The target was a DUF3969 domain-containing protein from Psychrobacter, or possibly a single domain of it. Its site was a helical surface with hydrophobic side chains set among polar and charged ones. The binder was a 112-residue nanobody, and numbering here is sequential along each chain, with no antibody scheme. All structures and binding outcomes were computed, and none was checked by experiment.

Target sequence: MNSNDMIVSTFLIGIIRLLRLGEISIDQAHFLIFCPGALSRIEENNDLKGLAPIITQALELEDILSILGIEKYQQELTQLEQILVKRLTFDGHEFL

Starting nanobody: EVQLVESGGGLVQAGGSLRLSCVASGIDIISDLMAWYRQPPGNERDWVATIYDGRTSYADSVKGRFTVSRDNAKNTLYLQMNSLEPEDTATYYCWDFVRDIWGQGTLVTVSS

Computed backbone of the complex, before any changes:
Amino acid sequence: MNSNDMIVSTFLIGIIRLLRLGEISIDQAHFLIFCPGALSRIEENNDLKGLAPIITQALELEDILSILGIEKYQQELTQLEQILVKRLTFDGHEFL
Amino acid sequence: EVQLVESGGGLVQAGGSLRLSCVASGIDIISDLMAWYRQPPGNERDWVATIYDGRTSYADSVKGRFTVSRDNAKNTLYLQMNSLEPEDTATYYCWDFVRDIWGQGTLVTVSS
């Protein structure tokens, strides 16, 4: 895992935490990173393309909130945060 | 040590089916985000399918023909490939999102 991946991974955790706290809306998160345009730019970047699958899952957050409700939405935010933290803290990665 | 080992590749005629396996060792892959990628000869590695918890997603080119699944008891990821086309010829890799680890790959060749 390279330093650009770590920076963006940390940014994603920050966005998810702000969503969990209710300090930003899902529309704001979509504007920033959880949108098809940002996903395309991530997919085209060799340093960042490994993050594309988790961002693809995050594109579903608005539908989860509107269709399944706040409890499922908060559960999904928690799961996304946990998997990203697990990725950042895995001892097998090189620190750069 | 964490390892991913793919198997099940081979030669198949167009319209045929194959089932790929990816066995994980040294870790438990339950609920993790796992994916299949493929690298056609002379090309870049392309995303094929993702499984995350119980949810799956697929590239448009394989949707309806390929199915990703996971057997937690066997710590194994599967890719069922039906209605194979010559354009599906590639080395297929499984990938662990959390650890950024790839298997060695398994070659699938689809003849016309």
């Amino acid at each position: 895992m390279n330093s650009n991946d770590m920076i963006v991974s940390t940014f994603l955790i920050g966005i998810i935490r702000l969503l969990r706290l209710g300090e930003i809306s899902i529309d704001q998160a979509h504007f920033l990173i959880f949108c098809p345009g940002a996903l395309s730019r991530i997919e085209e970047n060799n340093d960042l393309k490994g993050l594309a699958p988790i961002i693809t899952q995050a594109l579903e957050l608005e539908d989860i909130l509107s269709i399944l409700g706040i409890e499922k939405y908060q559960q999904e935010l928690t799961q996304l945060e946990q998997i990203l933290v697990k990725r950042l803290t895995f001892d097998g990665h090189e620190f750069l | 040590e964490v390892q991913l080992v793919e198997s099940g590749g081979g030669l198949v005629q167009a319209g045929g089916s194959l089932r790929l396996s990816c066995v994980a060792s040294g870790i438990d892959i339950i609920s993790d985000l796992m994916a299949w990628y493929r690298q056609p000869p002379g090309n870049e590695r392309d995303w094929v399918a993702t499984i995350y918890d119980g949810r799956t997603s697929y590239a448009d080119s394989v949707k309806g023909r390929f199915t990703v699944s996971r057997d937690n008891a066997k710590n194994t990821l599967y890719l069922q490939m039906n209605s194979l086309e010559p354009e599906d010829t590639a080395t297929y890799y499984c990938w662990d999102f959390v650890r950024d680890i790839w298997g060695q790959g398994t070659l699938v060749t689809v003849s016309s």

In the starting model, the binder's CDR3 placed Trp95 against target Gly50 and Pro53, Phe97 among Leu51, Ile54, Ile83 and Arg87, Val98 against Ile83 and Lys86, and Arg99 against Phe90. From CDR1, Asp32 formed a salt bridge with target Lys86, and Leu33 touched Pro53 and Ile54. From CDR2, Tyr52 lay on target Gln57, Leu80 and Ile83, while Arg55 paired with Glu76. This nanobody was the first lead, and each design was built from the current lead and compared with it.

The binding prediction for Tyr52Thr with Arg99Ile was essentially no change, so the lead stayed. In CDR2, the smaller threonine kept target Gln57 but no longer reached Leu80 or Ile83. In CDR3, isoleucine still touched target Phe90 and removed a positive charge from beside Lys86. Binder Ile27, Leu33 and Arg55 picked up contacts while Val98 lost one, so gains and losses may have cancelled.

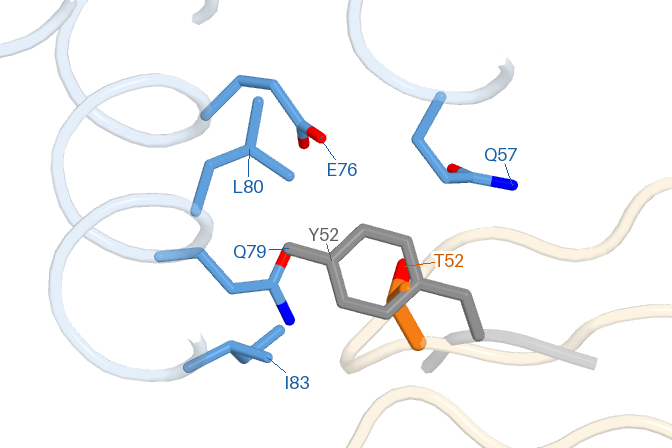
Tyr52Thr with target Gln57, Leu80 and Ile83, showing the old side chain in gray, the new one in orange and target residues in blue. The close-ups each come from a single predicted structure, whose polar contacts are dashed; the description keeps to bonds found in a majority of the models.

For the Phe97Gln and Arg99Ser variant, binding was expected to be far weaker than the current lead's. These CDR3 changes removed the ring that sat among target Leu51, Ile54 and Ile83 and shortened the side chain on Phe90. The variant could not be placed reliably on the target. Loss of hydrophobic burial was a plausible cause, though neither change was tested alone.

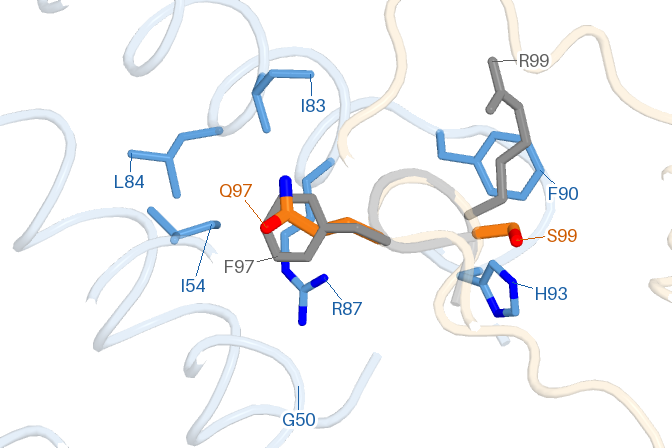
Phe97Gln and Arg99Ser with target Ile54, Ile83, Arg87 and Phe90.

The binder with Thr50Leu and Val98Thr was predicted to bind much less tightly than the current lead. Thr50 in CDR2 had only grazed target Pro53 and Gln57, while Val98 in CDR3 had rested on Ile83 and Lys86. No dependable binding mode emerged. Leucine may have crowded the interface, or threonine's hydroxyl may have been a poor substitute for valine's methyl group.

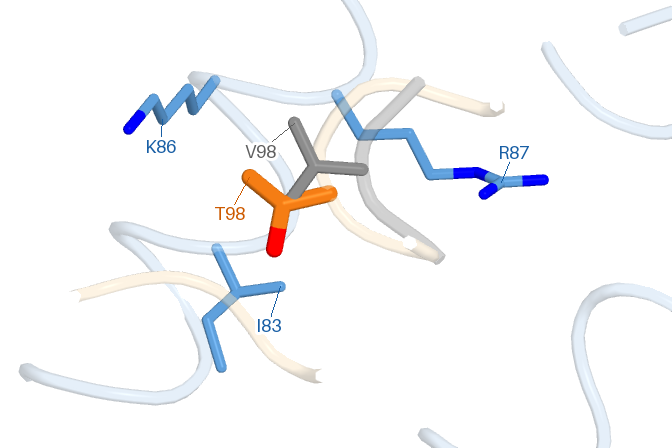
Val98Thr beside target Ile83, Lys86 and Arg87.

In short, Tyr52Asp with Val98Asp meant far worse predicted binding. Both original side chains, one in CDR2 and one in CDR3, had touched target Ile83, and the variant's position on the target was uncertain. Carboxylates are costly to strip of water, which probably made them a poor match for this nonpolar patch.

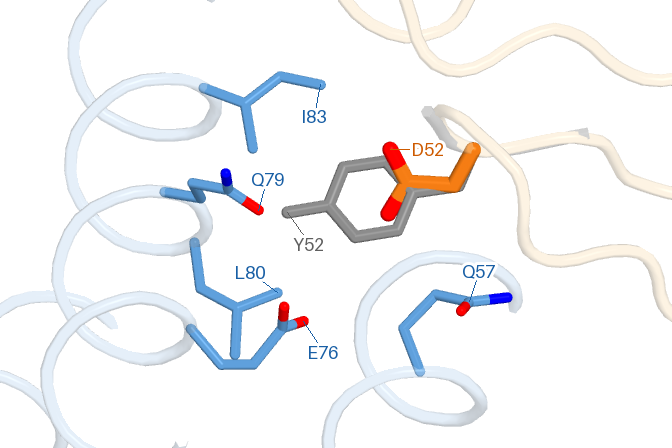
Tyr52Asp, laid onto the earlier design's pose, with target Gln57, Leu80 and Ile83.

The computed call for Thr50Leu with Phe97Trp was a large loss, with no trustworthy model of the complex. Tryptophan kept an aromatic ring in CDR3 but may have been too big for the space between target Leu51, Ile54 and Ile83. However, the CDR2 change Thr50Leu had now appeared in two poor designs and could equally have been responsible.

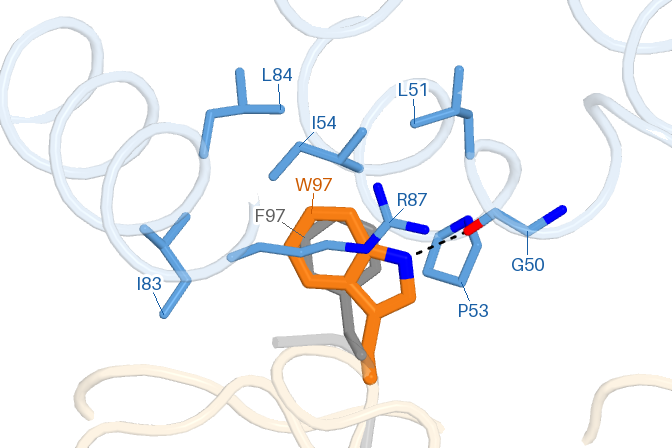
Phe97Trp among target Leu51, Ile54, Ile83 and Arg87.

With Asp53Glu and Arg55His in CDR2, expected binding was weaker than the current lead's. The longer glutamate settled against target Gln79, which aspartate had hardly reached. Histidine touched and hydrogen-bonded to target Glu76, but arginine's salt bridge was gone. The new contacts apparently did not make up for what the pair disturbed.

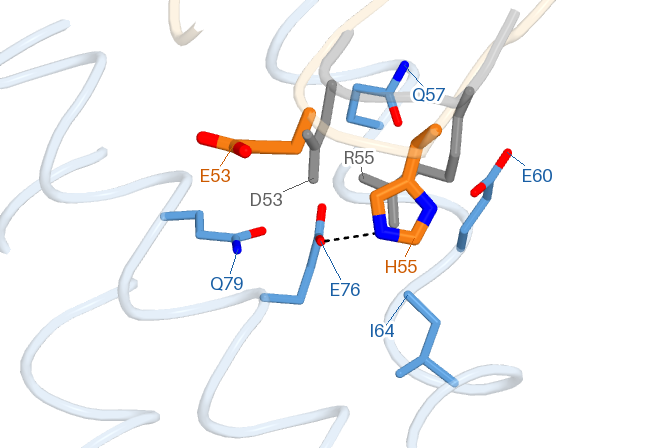
Asp53Glu and Arg55His near target Gln57, Glu76 and Gln79.

The binder carrying Gly54Glu and Ser57Thr was predicted to bind more tightly than the current lead, and both CDR2 changes were carried forward. The contacts did not explain the gain: binder position 54 had no consistent partner before or after, and position 57 only brushed target Gln57 in either form. An effect on loop shape was possible, since both new residues restrict the backbone more than the old ones.

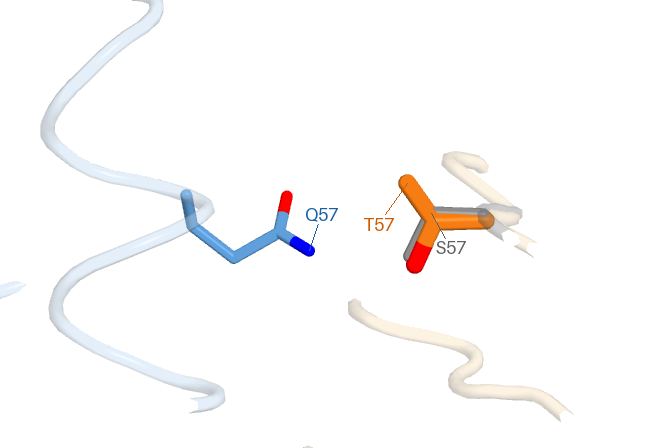
Binder Ser57Thr next to target Gln57.

For Arg55His with Phe97Ile, the forecast was much worse binding, and no convincing placement was found. In CDR2, Arg55 had hydrogen-bonded to target Gln57 as well as pairing with Glu76. In CDR3, isoleucine was still hydrophobic, but its branched shape may not have filled the ring's space between target Leu51, Ile54 and Ile83. The two effects could not be separated.

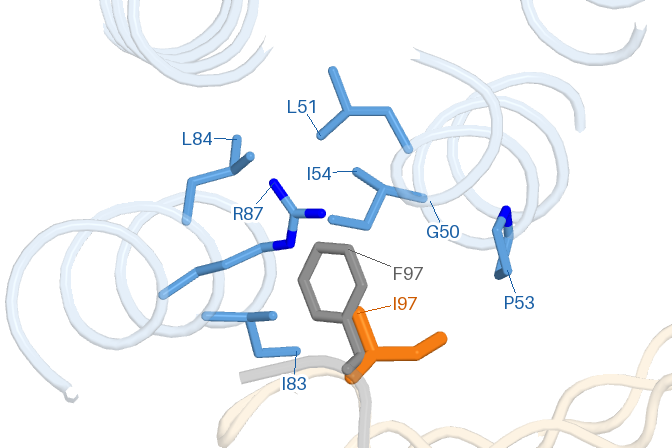
Phe97Ile among target Leu51, Ile54, Ile83 and Arg87.

The modelled result for Tyr52His with Arg55Leu, both in CDR2, was a large loss. Histidine kept most of tyrosine's neighbours but lost target Ile54 and a hydrogen bond to the Leu80 backbone. Leucine lay against target Gln57 and Glu60, giving up arginine's polar bonds to Gln57 and Glu76. Binder Val98 also lost a backbone hydrogen bond to target His93. Putting a nonpolar side chain beside acidic residues may have contributed.

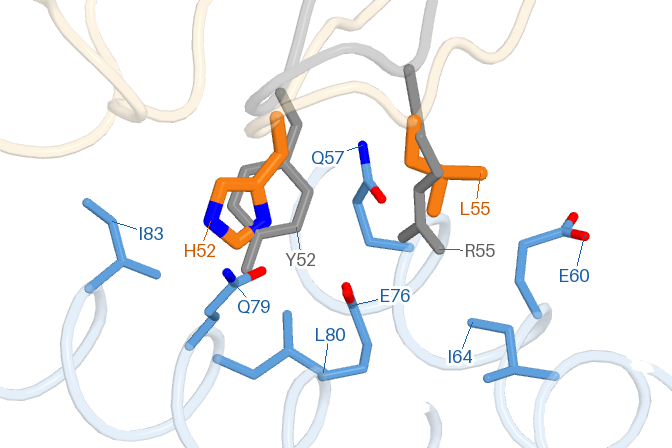
Tyr52His and Arg55Leu with target Gln57, Glu60, Glu76 and Leu80.

For the Asp28Ile and Phe97Glu variant, binding was expected to fall far below the current lead's, and its pose could not be established. Asp28 in CDR1 had made only glancing contact with target Lys86. Suspicion therefore fell mainly on the CDR3 change, which put a charge where the ring had met target Leu51, Ile54 and Ile83, though it was not isolated.

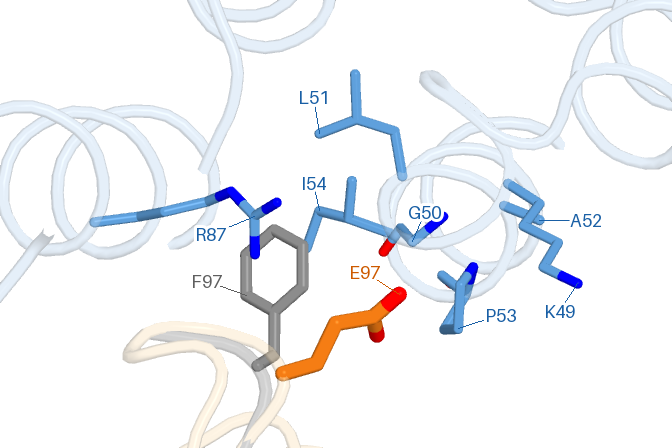
Phe97Glu, laid onto the earlier design's pose, with target Leu51, Ile54 and Arg87.

With Tyr52Leu alone, the binder was predicted to hold the target more tightly than the current lead, and this design took over. The CDR2 leucine kept target Gln79, Leu80 and Ile83 while giving up Ile54, Gln57 and the hydrogen bond to the Leu80 backbone. Elsewhere, binder Asp32, Trp47 and Thr50 gained contact with target Ile83, Thr56 and Gln57, respectively. A more compact side chain may have let the surrounding surfaces settle closer together.

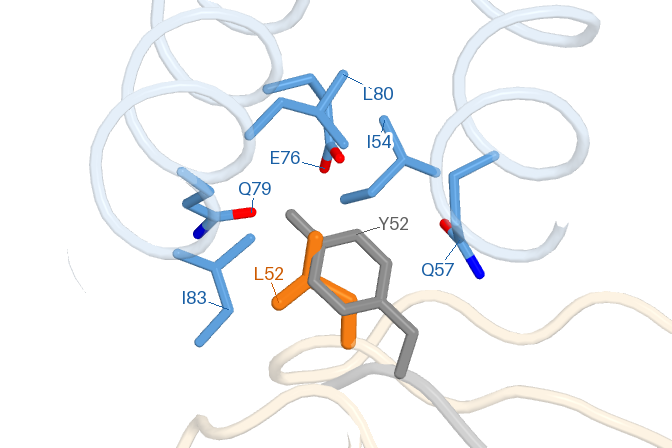
Tyr52Leu with target Gln57, Gln79, Leu80 and Ile83.

The short version for Asp53Gly with Arg55Ser was better predicted binding, and both CDR2 changes joined the lead. Glycine lost aspartate's hydrogen bond to target Gln79. Serine replaced arginine's salt bridge to target Glu76 with a hydrogen bond and dropped its contacts with Gln57 and Ile64. Binder Asp32 also lost target Ile83, and Leu33 lost Ile54. These losses did not account for an improvement, although smaller residues may have eased strain in the loop.

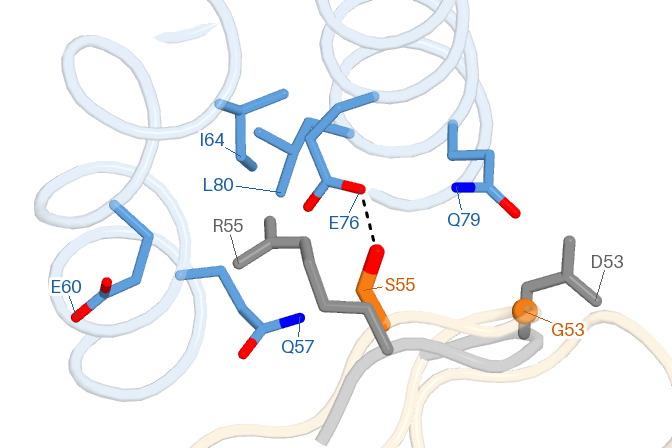
Asp53Gly and Arg55Ser near target Gln57, Ile64, Glu76 and Gln79.

The binding prediction for Leu52Asn with Ser55Phe in CDR2 was a loss. Asparagine traded leucine's packing for a hydrogen bond to target Gln57, which binder Thr50 no longer rested on and Thr57 no longer bonded to. Phenylalanine lay against target Glu76 and Gln79 but could not supply serine's hydrogen bond. New polar links from binder Ser31 to target Lys86 and from binder Glu54 to target Lys72 were apparently not enough.

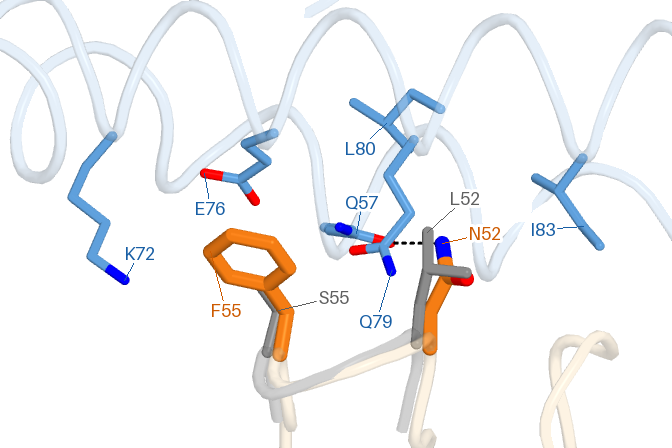
Leu52Asn and Ser55Phe with target Gln57, Glu76, Gln79 and Leu80.

For Leu52Asn by itself, expected binding was on par with the current lead's, and leucine was retained. Asparagine left target Leu80 and Ile83 but hydrogen-bonded to Gln57 and, through its backbone, to Gln79. Binder Ser55 also gained a bond to Gln79, while Thr50 and Thr57 lost the same contacts as before. Polar bonds seemed able to stand in for hydrophobic packing here, which pointed to Ser55Phe as the liability in the preceding design.

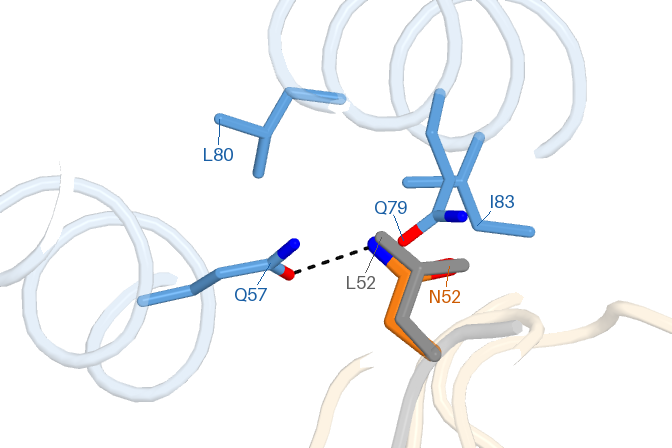
Leu52Asn with target Gln57, Gln79, Leu80 and Ile83.

The binder with Thr57Ser and Val98Phe was predicted to bind far less tightly than the current lead and had no reliable pose. In the lead, Thr57 in CDR2 touched and hydrogen-bonded to target Gln57, and Val98 in CDR3 nestled among Ile83, Lys86, Arg87 and Phe90. A phenyl ring may have overfilled that space, and losing threonine's methyl group may also have mattered.

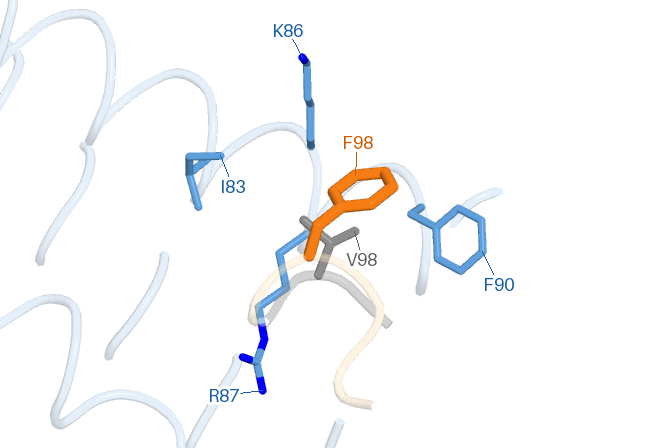
Val98Phe among target Ile83, Lys86, Arg87 and Phe90.

In brief, Asp28Thr in CDR1 with Glu54Asp in CDR2 gave worse computed binding. Binder position 28 had no stable contact either way, and the shorter acid at 54 lost a marginal approach to target Lys72. The salt bridge from binder Asp32 to target Lys86 also disappeared, a possible indirect cause, even though binder Arg99 no longer sat close to that lysine's like charge.

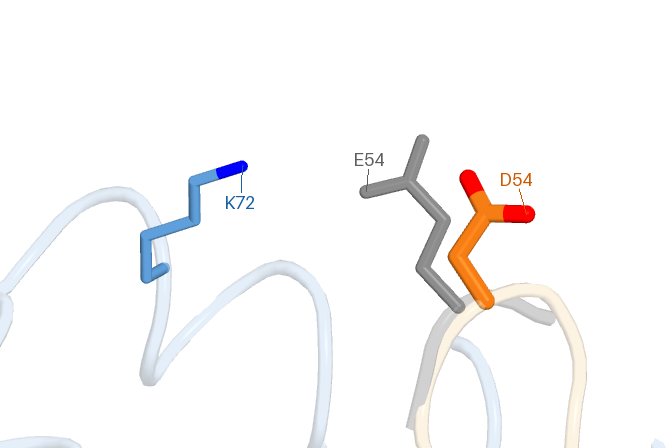
Glu54Asp near target Lys72.

The best design overall carried Tyr52Leu, Asp53Gly, Gly54Glu, Arg55Ser and Ser57Thr, all in CDR2. It was predicted to bind far better than the starting nanobody, and its interface was modelled with confidence.

Final nanobody: EVQLVESGGGLVQAGGSLRLSCVASGIDIISDLMAWYRQPPGNERDWVATILGESTTYADSVKGRFTVSRDNAKNTLYLQMNSLEPEDTATYYCWDFVRDIWGQGTLVTVSS

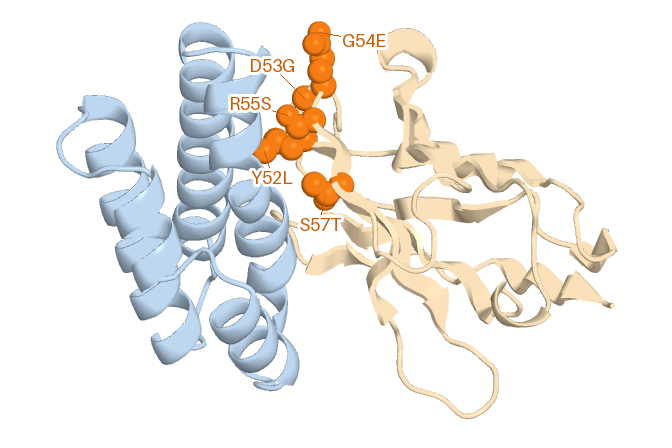
The whole final complex, with the target in pale blue, the binder in pale orange and side chains that differ from the start as orange spheres.

Against this target, the predictions favored a hydrophobic CDR3 anchor: Phe97 among target Leu51, Ile54 and Ile83, with a backbone hydrogen bond to Arg87, and a compact Val98 against Ile83, Lys86, Arg87 and Phe90. Around it, binder Leu33 and Trp95 covered target Pro53, framework Trp47 met Thr56, and the acidic Asp32 paired with Lys86. In CDR2 they favored modest side chains: leucine at 52 on target Leu80 and Ile83, or asparagine bonding to the nearby glutamines; glycine at 53 together with a serine at 55 bonding to target Glu76; and glutamate at 54 together with a threonine at 57 facing target Gln57.

The predictions argued against replacing binder Phe97 or Val98 and against leucine at 50, since every such design fared far worse, although each also carried a second change. They likewise disfavored phenylalanine at binder position 55 and, less certainly, histidine or leucine there, aspartate or histidine at 52, and changes that cost the salt bridge to target Lys86.